# Shaping a nanobody for the proteinase inhibitor SMPI

A short strand flanked by loops asks a binder for several kinds of chemistry at once. At this site on proteinase inhibitor I36 SMPI, from Streptomycetaceae, the backbone offers hydrogen bonds, a tryptophan presents a broad aromatic face, and nearby arginines carry positive charge. How can one nanobody accommodate all three?

Every structure and outcome here comes from computation, and none from measurement.

Target sequence: MRTTTPATMLTAATLAAATVLLPTAAPAAGAAAVPRGTCGPGELCLWGKPDYRGARQTHELFRVEIQNCVPLPPGTDAQSLVNRLGRPVTTYQSDECEETGEFETYPGDGTWIPQSPHRVRAFKVWER

Starting nanobody: DVQLVESGGGLVQPGGSLRLSCAASGRTISDFNMGWFRQAPGKEREFVVAIVPDGTIYDAVSLEGRFTISRDNAKNTVYLQINSLRPEDTAVYYCASIEATKPFTVGDPSYYEYWGQGTLVTVSS

This is the structural model for those sequences.
């Protein structure tokens, strides 16, 4: 799975199995357009498809309760994200934030994840 | 692979301005997240500023907006404009990049895959 397209690690690079880590809706050959202005300061931005494509939802730090499970709206999930909350975020495959499914924690200082290792159904924001 | 070469460093007076260049070759810079880091003597390499392909810019808050990144895709070059230079800005400045399709944390140098050799900026009265 990767479409990558131009214009995306964590050192969770190892999380992408094809990653050894290892890559464009754009009409350009071999290059996808990277959306402009996709995620503002103080926001967690989630997209339904990899590479910041598909339906986008935005969650603002001021509206999220720290340490509480925030499920995504029913019938939605996410496969890529940008964390600009300024706080670590754990994303969960479980819509109840259960750690019996897949989950992953990302730093808040501008972390860009073009392909989540699981479909995200919920998240928690941590103080630190 | 992309090769990055910085230039434009030199001796400047406090309060002055300087523009550094990072010329890229091998690949187009529009395929990368591009950043500037610096390393003062005896200190860890620190994040200065970065630009991602969608034009979003990240800068280190501690630098008070004195550092501005821009890019010129036609010249395949990224620039660092440094204003109101202070003696503590003396450092080797590095251009760095990581493919736009890879996960990364903007201010963490361990994610960046390609680095230039650095250019020295010295601020002295």
């Amino acid at each position: 799975m990767r479409t990558t397209t131009p214009a995306t690690m964590l050192t969770a690079a190892t999380l992408a199995a094809a990653t050894v880590l290892l890559p464009t809706a754009a009409p350009a050959a071999g290059a996808a357009a990277v959306p402009r202005g996709t995620c503002g300061p103080g926001e967690l931005c989630l997209w339904g498809k990899p590479d910041y494509r598909g339906a986008r939802q935005t969650h603002e730090l001021f509206r999220v309760e720290i340490q509480n499970c925030v499920p995504l709206p029913p019938g939605t999930d996410a496969q890529s994200l940008v964390n600009r909350l300024g706080r670590p975020v754990t994303t969960y495959q479980s819509d109840e934030c259960e750690e019996t499914g897949e989950f992953e924690t990302y730093p808040g200082d501008g972390t860009w994840i073009p392909q989540s290792p699981h479909r995200v159904r919920a998240f928690k924001v941590w103080e630190r | 692979d992309v090769q990055l070469v910085e230039s434009g460093g030199g001796l400047v007076q406090p309060g002055g301005s300087l523009r550094l260049s990072c010329a890229a070759s091998g690949r187009t810079i529009s395929d990368f997240n591009m950043g500037w880091f610096r390393q003062a003597p005896g200190k860890e390499r620190e994040f200065v500023v970065a630009i991602v392909p969608d034009g979003t810019i990240y800068d280190a808050v501690s630098l008070e907006g004195r550092f501005t990144i821009s890019r010129d895709n036609a010249k395949n070059t990224v620039y660092l404009q440094i204003n109101s230079l202070r003696p503590e800005d003396t450092a080797v400045y590095y251009c760095a990049s990581i493919e736009a399709t890879k996960p990364f944390t903007v201010g963490d140098p361990s994610y960046y895959e390609y680095w230039g050799q650095g250019t020295l900026v010295t601020v002295s009265s």

Numbering is sequential along each chain, with no antibody scheme applied. The target's strand spans G110 to I113. The binder's CDR3 loop runs alongside it from P103 to V106, while CDR2 contributes V52, D54 and Y58. Each trial edits the best design so far, called the baseline, and is compared with it.

## The periphery of CDR1 and CDR3

Problem: What happens when the binder takes D31S in CDR1 together with Y111I in CDR3?

Solution: The predicted effect is negative, and the baseline stays. Neither original residue holds a steady contact with the target, yet the variant cannot be placed reliably. The contacts do not explain this, and the loss of a charge cannot be separated from the loss of an aromatic ring.

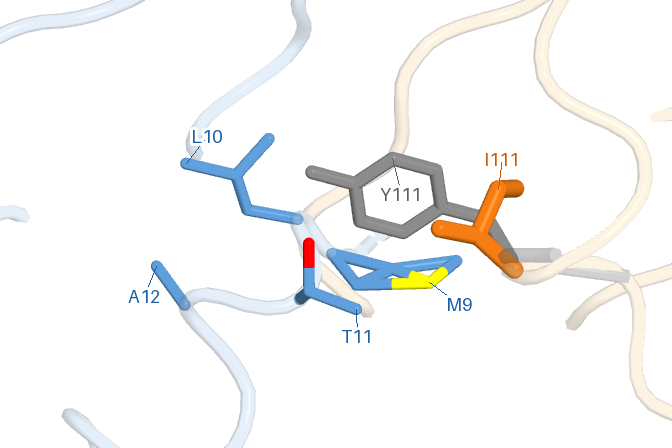
Y111I is overlaid on the baseline pose, with the old side chain gray, the new one orange and target residues M9 to A12 blue. In every panel, a dashed line is a polar contact in that particular model; the description keeps to bonds found in a majority of the models.

Problem: How does the design respond to T101G in CDR3?

Solution: It ranks far worse, so the edit is dropped. Binder T101 only grazes target P114, and with glycine the model finds no dependable binding arrangement. So slight a contact hardly accounts for the result. Glycine's extra freedom may unsettle the loop, at least in this sequence background.

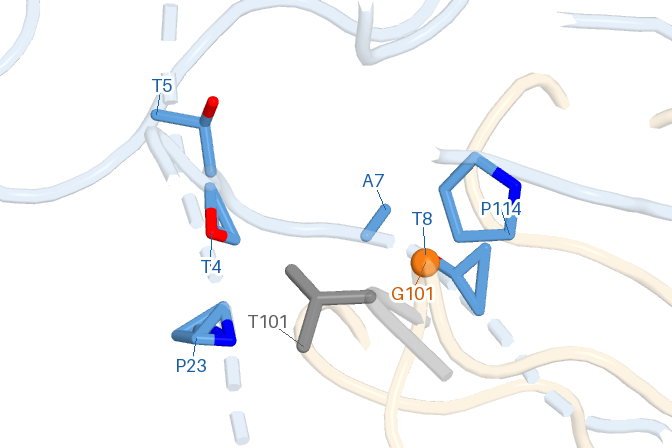
T101G is overlaid on the baseline pose near target residues including T4, T5, P23 and P114.

## Where CDR2 and CDR3 meet the target

Problem: What follows from pairing D54W in CDR2 with P103D in CDR3?

Solution: The variant is less likely to bind, by the model, and is set aside. Binder D54 lies against target V34, P35 and R36 and hydrogen-bonds to T38, while binder P103 rests on target P114. After the edits, the binder's position is uncertain. A bulky ring replacing a small hydrogen-bond acceptor could be responsible, as could a charge replacing a rigid nonpolar ring.

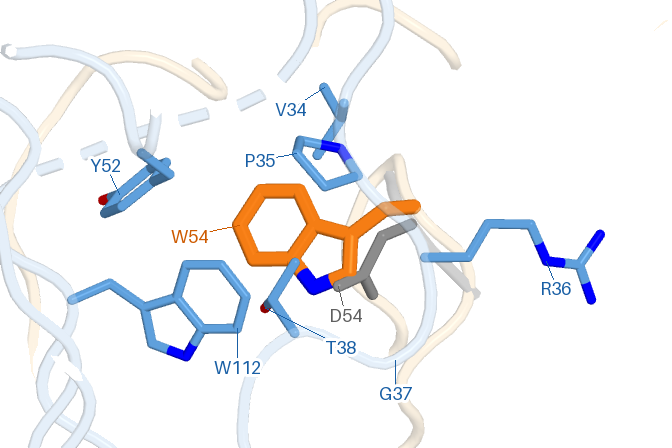
D54W is overlaid on the baseline pose beside target V34 to T38, Y52 and W112.

Problem: Threonine has nearly the shape of valine, so what does V52T do in CDR2?

Solution: It is predicted to destabilize the complex greatly, and valine stays. Binder V52 sits against target W112, whereas the threonine variant has no trustworthy placement. Since the edit trades a methyl for a hydroxyl, the likely lesson is that this spot beside the tryptophan needs a nonpolar surface.

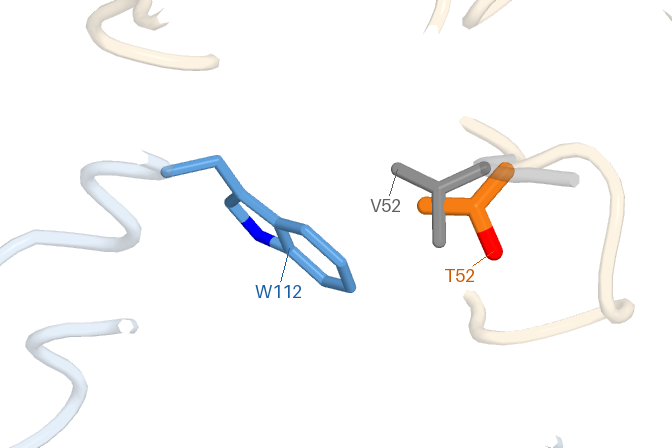
V52T is overlaid on the baseline pose next to target W112.

Problem: How does G55E, in the same loop, fare?

Solution: The predicted effect is positive, and G55E enters the baseline. Neither glycine nor glutamate touches the target consistently, though the binder shifts its position. No direct contact explains the gain. A negative charge may suit a site bearing target R36 and R84, or replacing glycine may steady the loop.

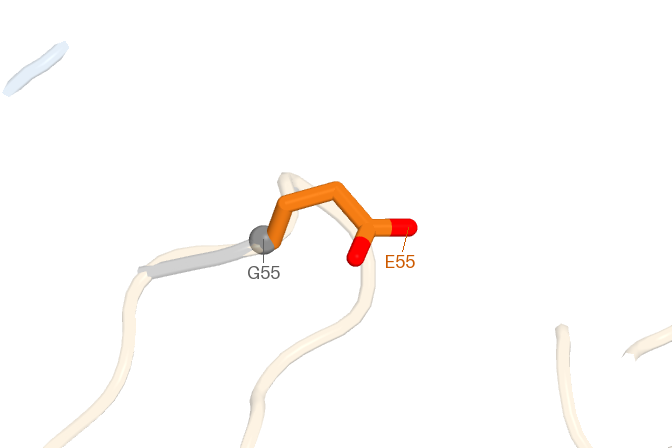
G55E is shown with no target residue close enough to be drawn.

Problem: What is the effect of V106S in CDR3?

Solution: The edit is expected to reduce affinity sharply and is not kept. Binder V106 nestles against target G110, and their backbones share a hydrogen bond. With serine, the model cannot settle on a complex. Serine has the same backbone groups, which suggests that valine's nonpolar bulk, or its preference for an extended backbone, supports the pairing.

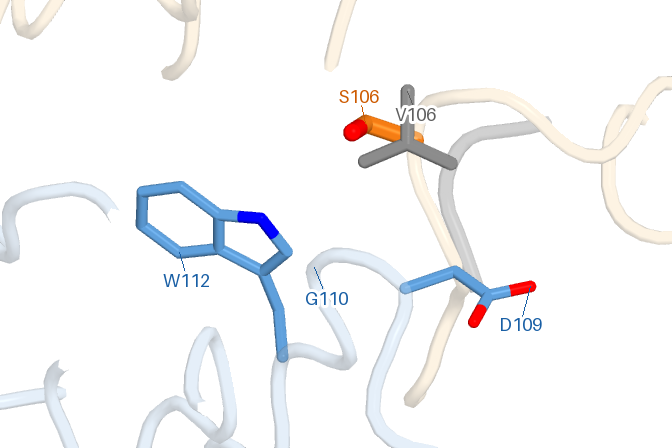
V106S is shown with target D109, G110 and W112.

## CDR2 and the loop around target R36

Problem: What comes of exchanging the CDR2 proline through P53N?

Solution: The design ranks about the same, leaving the baseline unchanged. Binder P53 has no lasting contact, while N53 touches target R36 and W112 and makes a backbone hydrogen bond to R36. Binder T56 also reaches W112, but binder D54 loses its contact with R36. New contacts need not add up to a net gain.

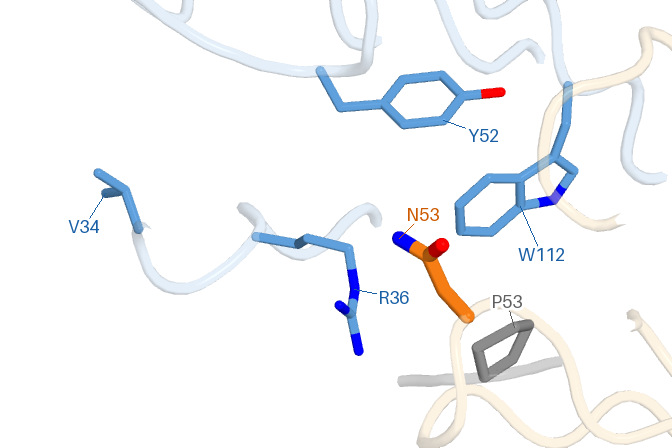
P53N is shown among target V34, R36, Y52 and W112.

Problem: And what about P53L at that position?

Solution: This variant ranks better and becomes the baseline. Leucine, like proline, makes no steady contact here. The binder moves, and its D54 again parts from target R36, so the contacts leave the gain unexplained. Because asparagine brings no benefit, removing proline is probably not enough, and leucine's size or nonpolar character may matter.

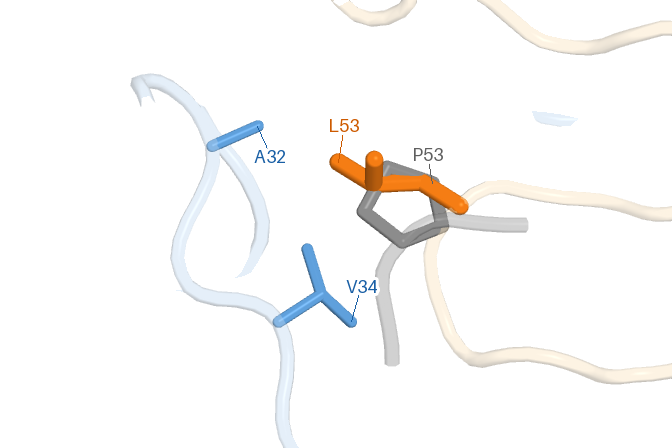
P53L is shown near target A32 and V34.

Problem: A little farther along CDR2, what does T56I do?

Solution: It is predicted to stabilize the complex and is carried forward. Binder T56 only brushes target R84, whereas I56 lies against target G37 and W112. Binder L53 now meets target R36 as well. The larger, nonpolar side chain plausibly covers the tryptophan's surroundings better than threonine can.

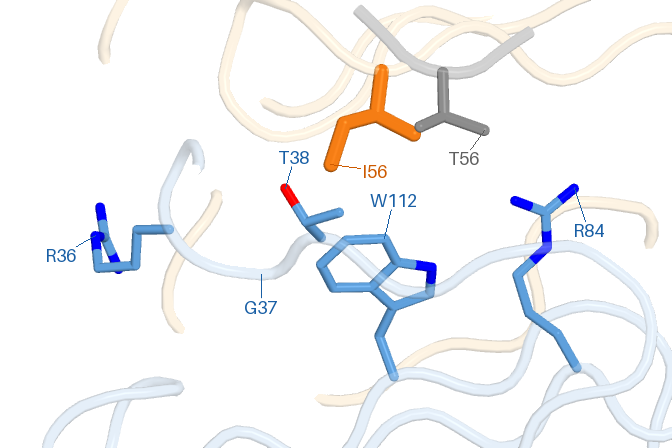
T56I is shown with target R36, G37, T38, R84 and W112.

## Around target W112 and R84

Problem: What happens with F104Q in CDR3?

Solution: The predicted effect is strongly negative, and phenylalanine stays. Binder F104 both presses against target W112 and forms a backbone-to-backbone hydrogen bond with it. Glutamine keeps the bond but loses the packing, which points to the phenyl ring as an important part of the interface.

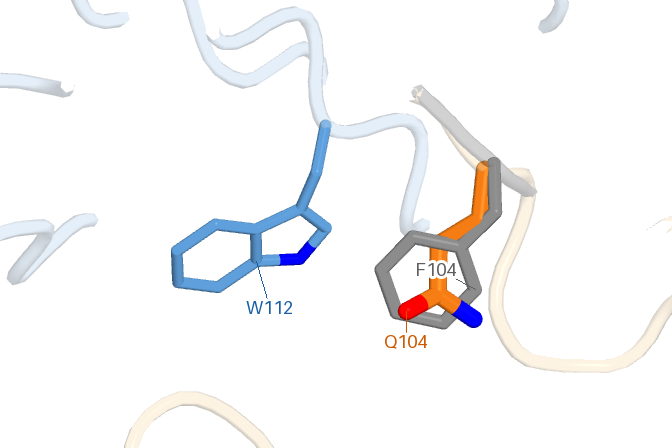
F104Q is shown beside target W112.

Problem: How does Y58R in CDR2 compare with the baseline?

Solution: It ranks worse and is discarded. Binder Y58 touches target R84, G110 and W112 and hydrogen-bonds to W112. Arginine holds no steady contact, the binder shifts, and its I56 comes away from W112. Placing a positive charge near target R84 may add repulsion to these losses.

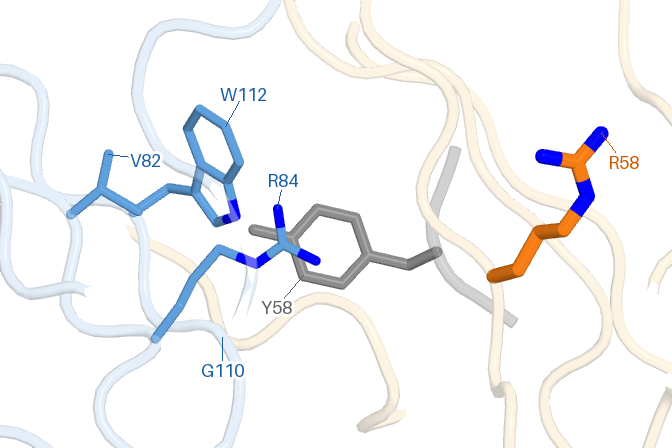
Y58R is shown with target V82, R84, G110 and W112.

Problem: What results from combining P103K and F104Y in CDR3?

Solution: By the model, this variant is far less likely to bind, so neither edit is kept. In the baseline, binder P103 meets target P114 and binder F104 meets target W112, but the variant cannot be positioned with confidence. Lysine gives up proline's rigidity and adds a charge, while tyrosine adds a hydroxyl. Either or both could be at fault.

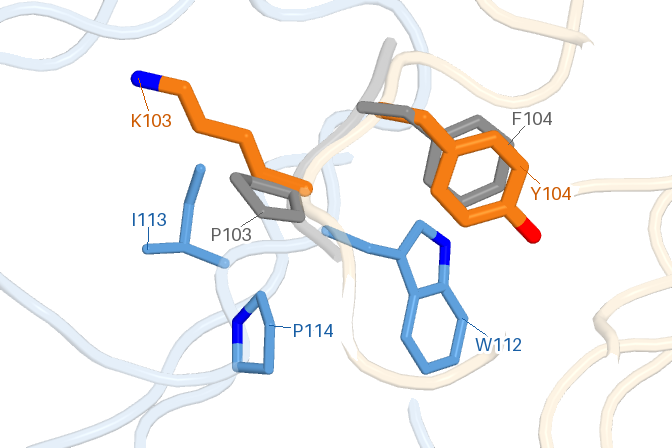
P103K and F104Y are shown with target W112, I113 and P114.

Problem: What if Y58N in CDR2 accompanies T101G in CDR3?

Solution: The predicted effect is roughly neutral, and the baseline holds. Binder N58 gives up the tyrosine's contacts, while G101 skims target P114 much as threonine does. The binder repositions, with L53 leaving target R36 and I56 leaving target W112. In exchange, binder E55 and D59 form salt bridges with target R84, which may offset the losses.

T101G alone is very costly in the starting design. Its cost may depend on the background, or a benefit from Y58N may mask it here.

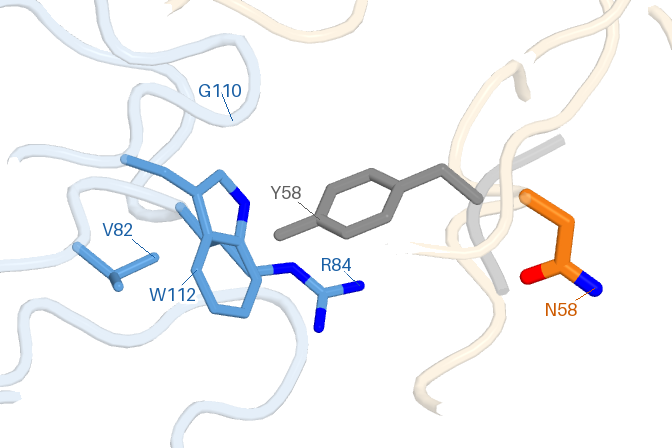
Y58N, from the pair with T101G, is shown near target V82, R84, G110 and W112.

Problem: What if Y58N comes with A100L in CDR3?

Solution: The pair is expected to enhance affinity, and both edits join the baseline. Binder N58 again lacks the tyrosine's contacts, while L100 lightly touches target P114, where alanine has no steady contact. As the binder shifts, its E55 and D59 form salt bridges with target R84, and its I57 settles against target W112. Binder L53 loses target R36 and W112, and binder I56 also loses W112.

The salt bridges appear in both Y58N trials, suggesting that a small neutral residue lets the neighboring acids reach R84. Neither edit is tested alone, however, so the gain belongs to the pair.

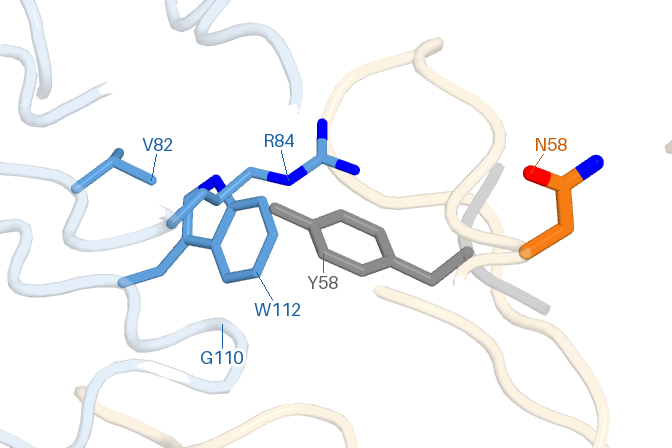
Y58N, from the pair with A100L, is shown near target V82, R84, G110 and W112.

Problem: In this rearranged interface, what does F104S do in CDR3?

Solution: The design ranks far worse, and the baseline stands. Serine preserves the backbone hydrogen bond with target W112 but loses the ring's packing. Binder P103 also parts from target I113, and binder V106 no longer rests against target G110. As with glutamine, the backbone bond seems insufficient alone, and the ring may also help seat its neighbors.

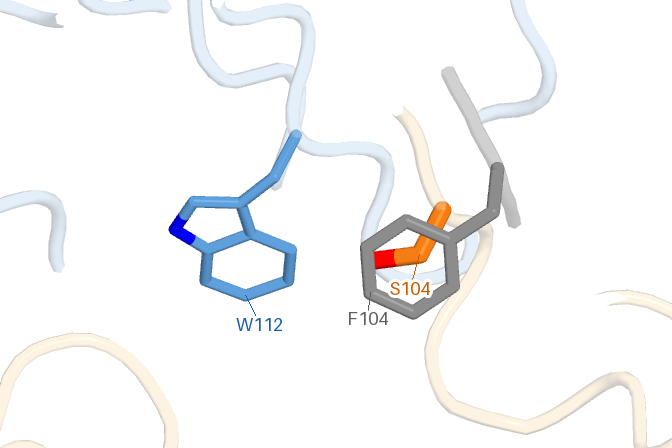
F104S is shown beside target W112.

## The interface as a whole

The best design carries P53L, G55E, T56I, Y58N and A100L. It ranks far better than the starting nanobody, and its interface is predicted with confidence.

Final sequence: DVQLVESGGGLVQPGGSLRLSCAASGRTISDFNMGWFRQAPGKEREFVVAIVLDEIINDAVSLEGRFTISRDNAKNTVYLQINSLRPEDTAVYYCASIELTKPFTVGDPSYYEYWGQGTLVTVSS

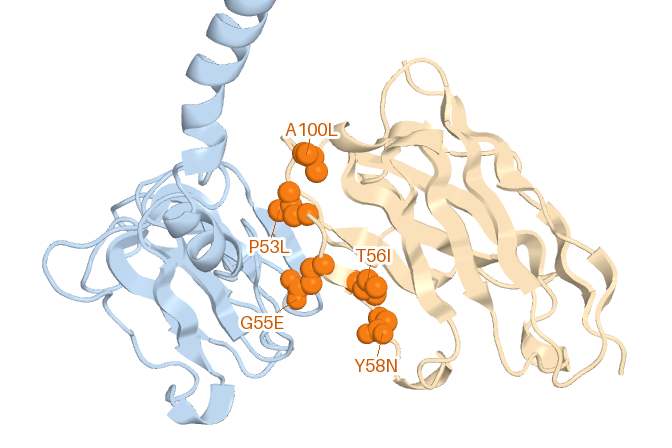
The final complex is shown with the target pale blue, the binder pale orange and the side chains that differ from the start as orange spheres.

So what does this target want from a binder? The predictions favor a CDR3 that pairs with the target's strand. Binder F104 and V106 make backbone hydrogen bonds to target W112 and G110, binder T105 hydrogen-bonds to target T111, and binder P103 covers target I113 and P114. They also favor nonpolar side chains around target W112, supplied by the binder's phenyl ring at 104 and its branched V52, I57 and V106.

Toward the target's loops, the favored design uses acids. Binder E55 and D59 pair with target R84, and E55 also hydrogen-bonds to the backbone of target C39. This arrangement comes with a small neutral residue at binder position 58, adopted together with leucine at 100. Nonpolar residues are preferred at binder positions 53 and 56, although their contacts change as the binder moves, with L53 ending against target Y52.

The predictions argue most clearly against polar replacements for binder V52, F104 and V106, even when shape or backbone bonding is preserved. They also disfavor arginine at binder position 58, near target R84, and counsel caution with glycine at binder position 101.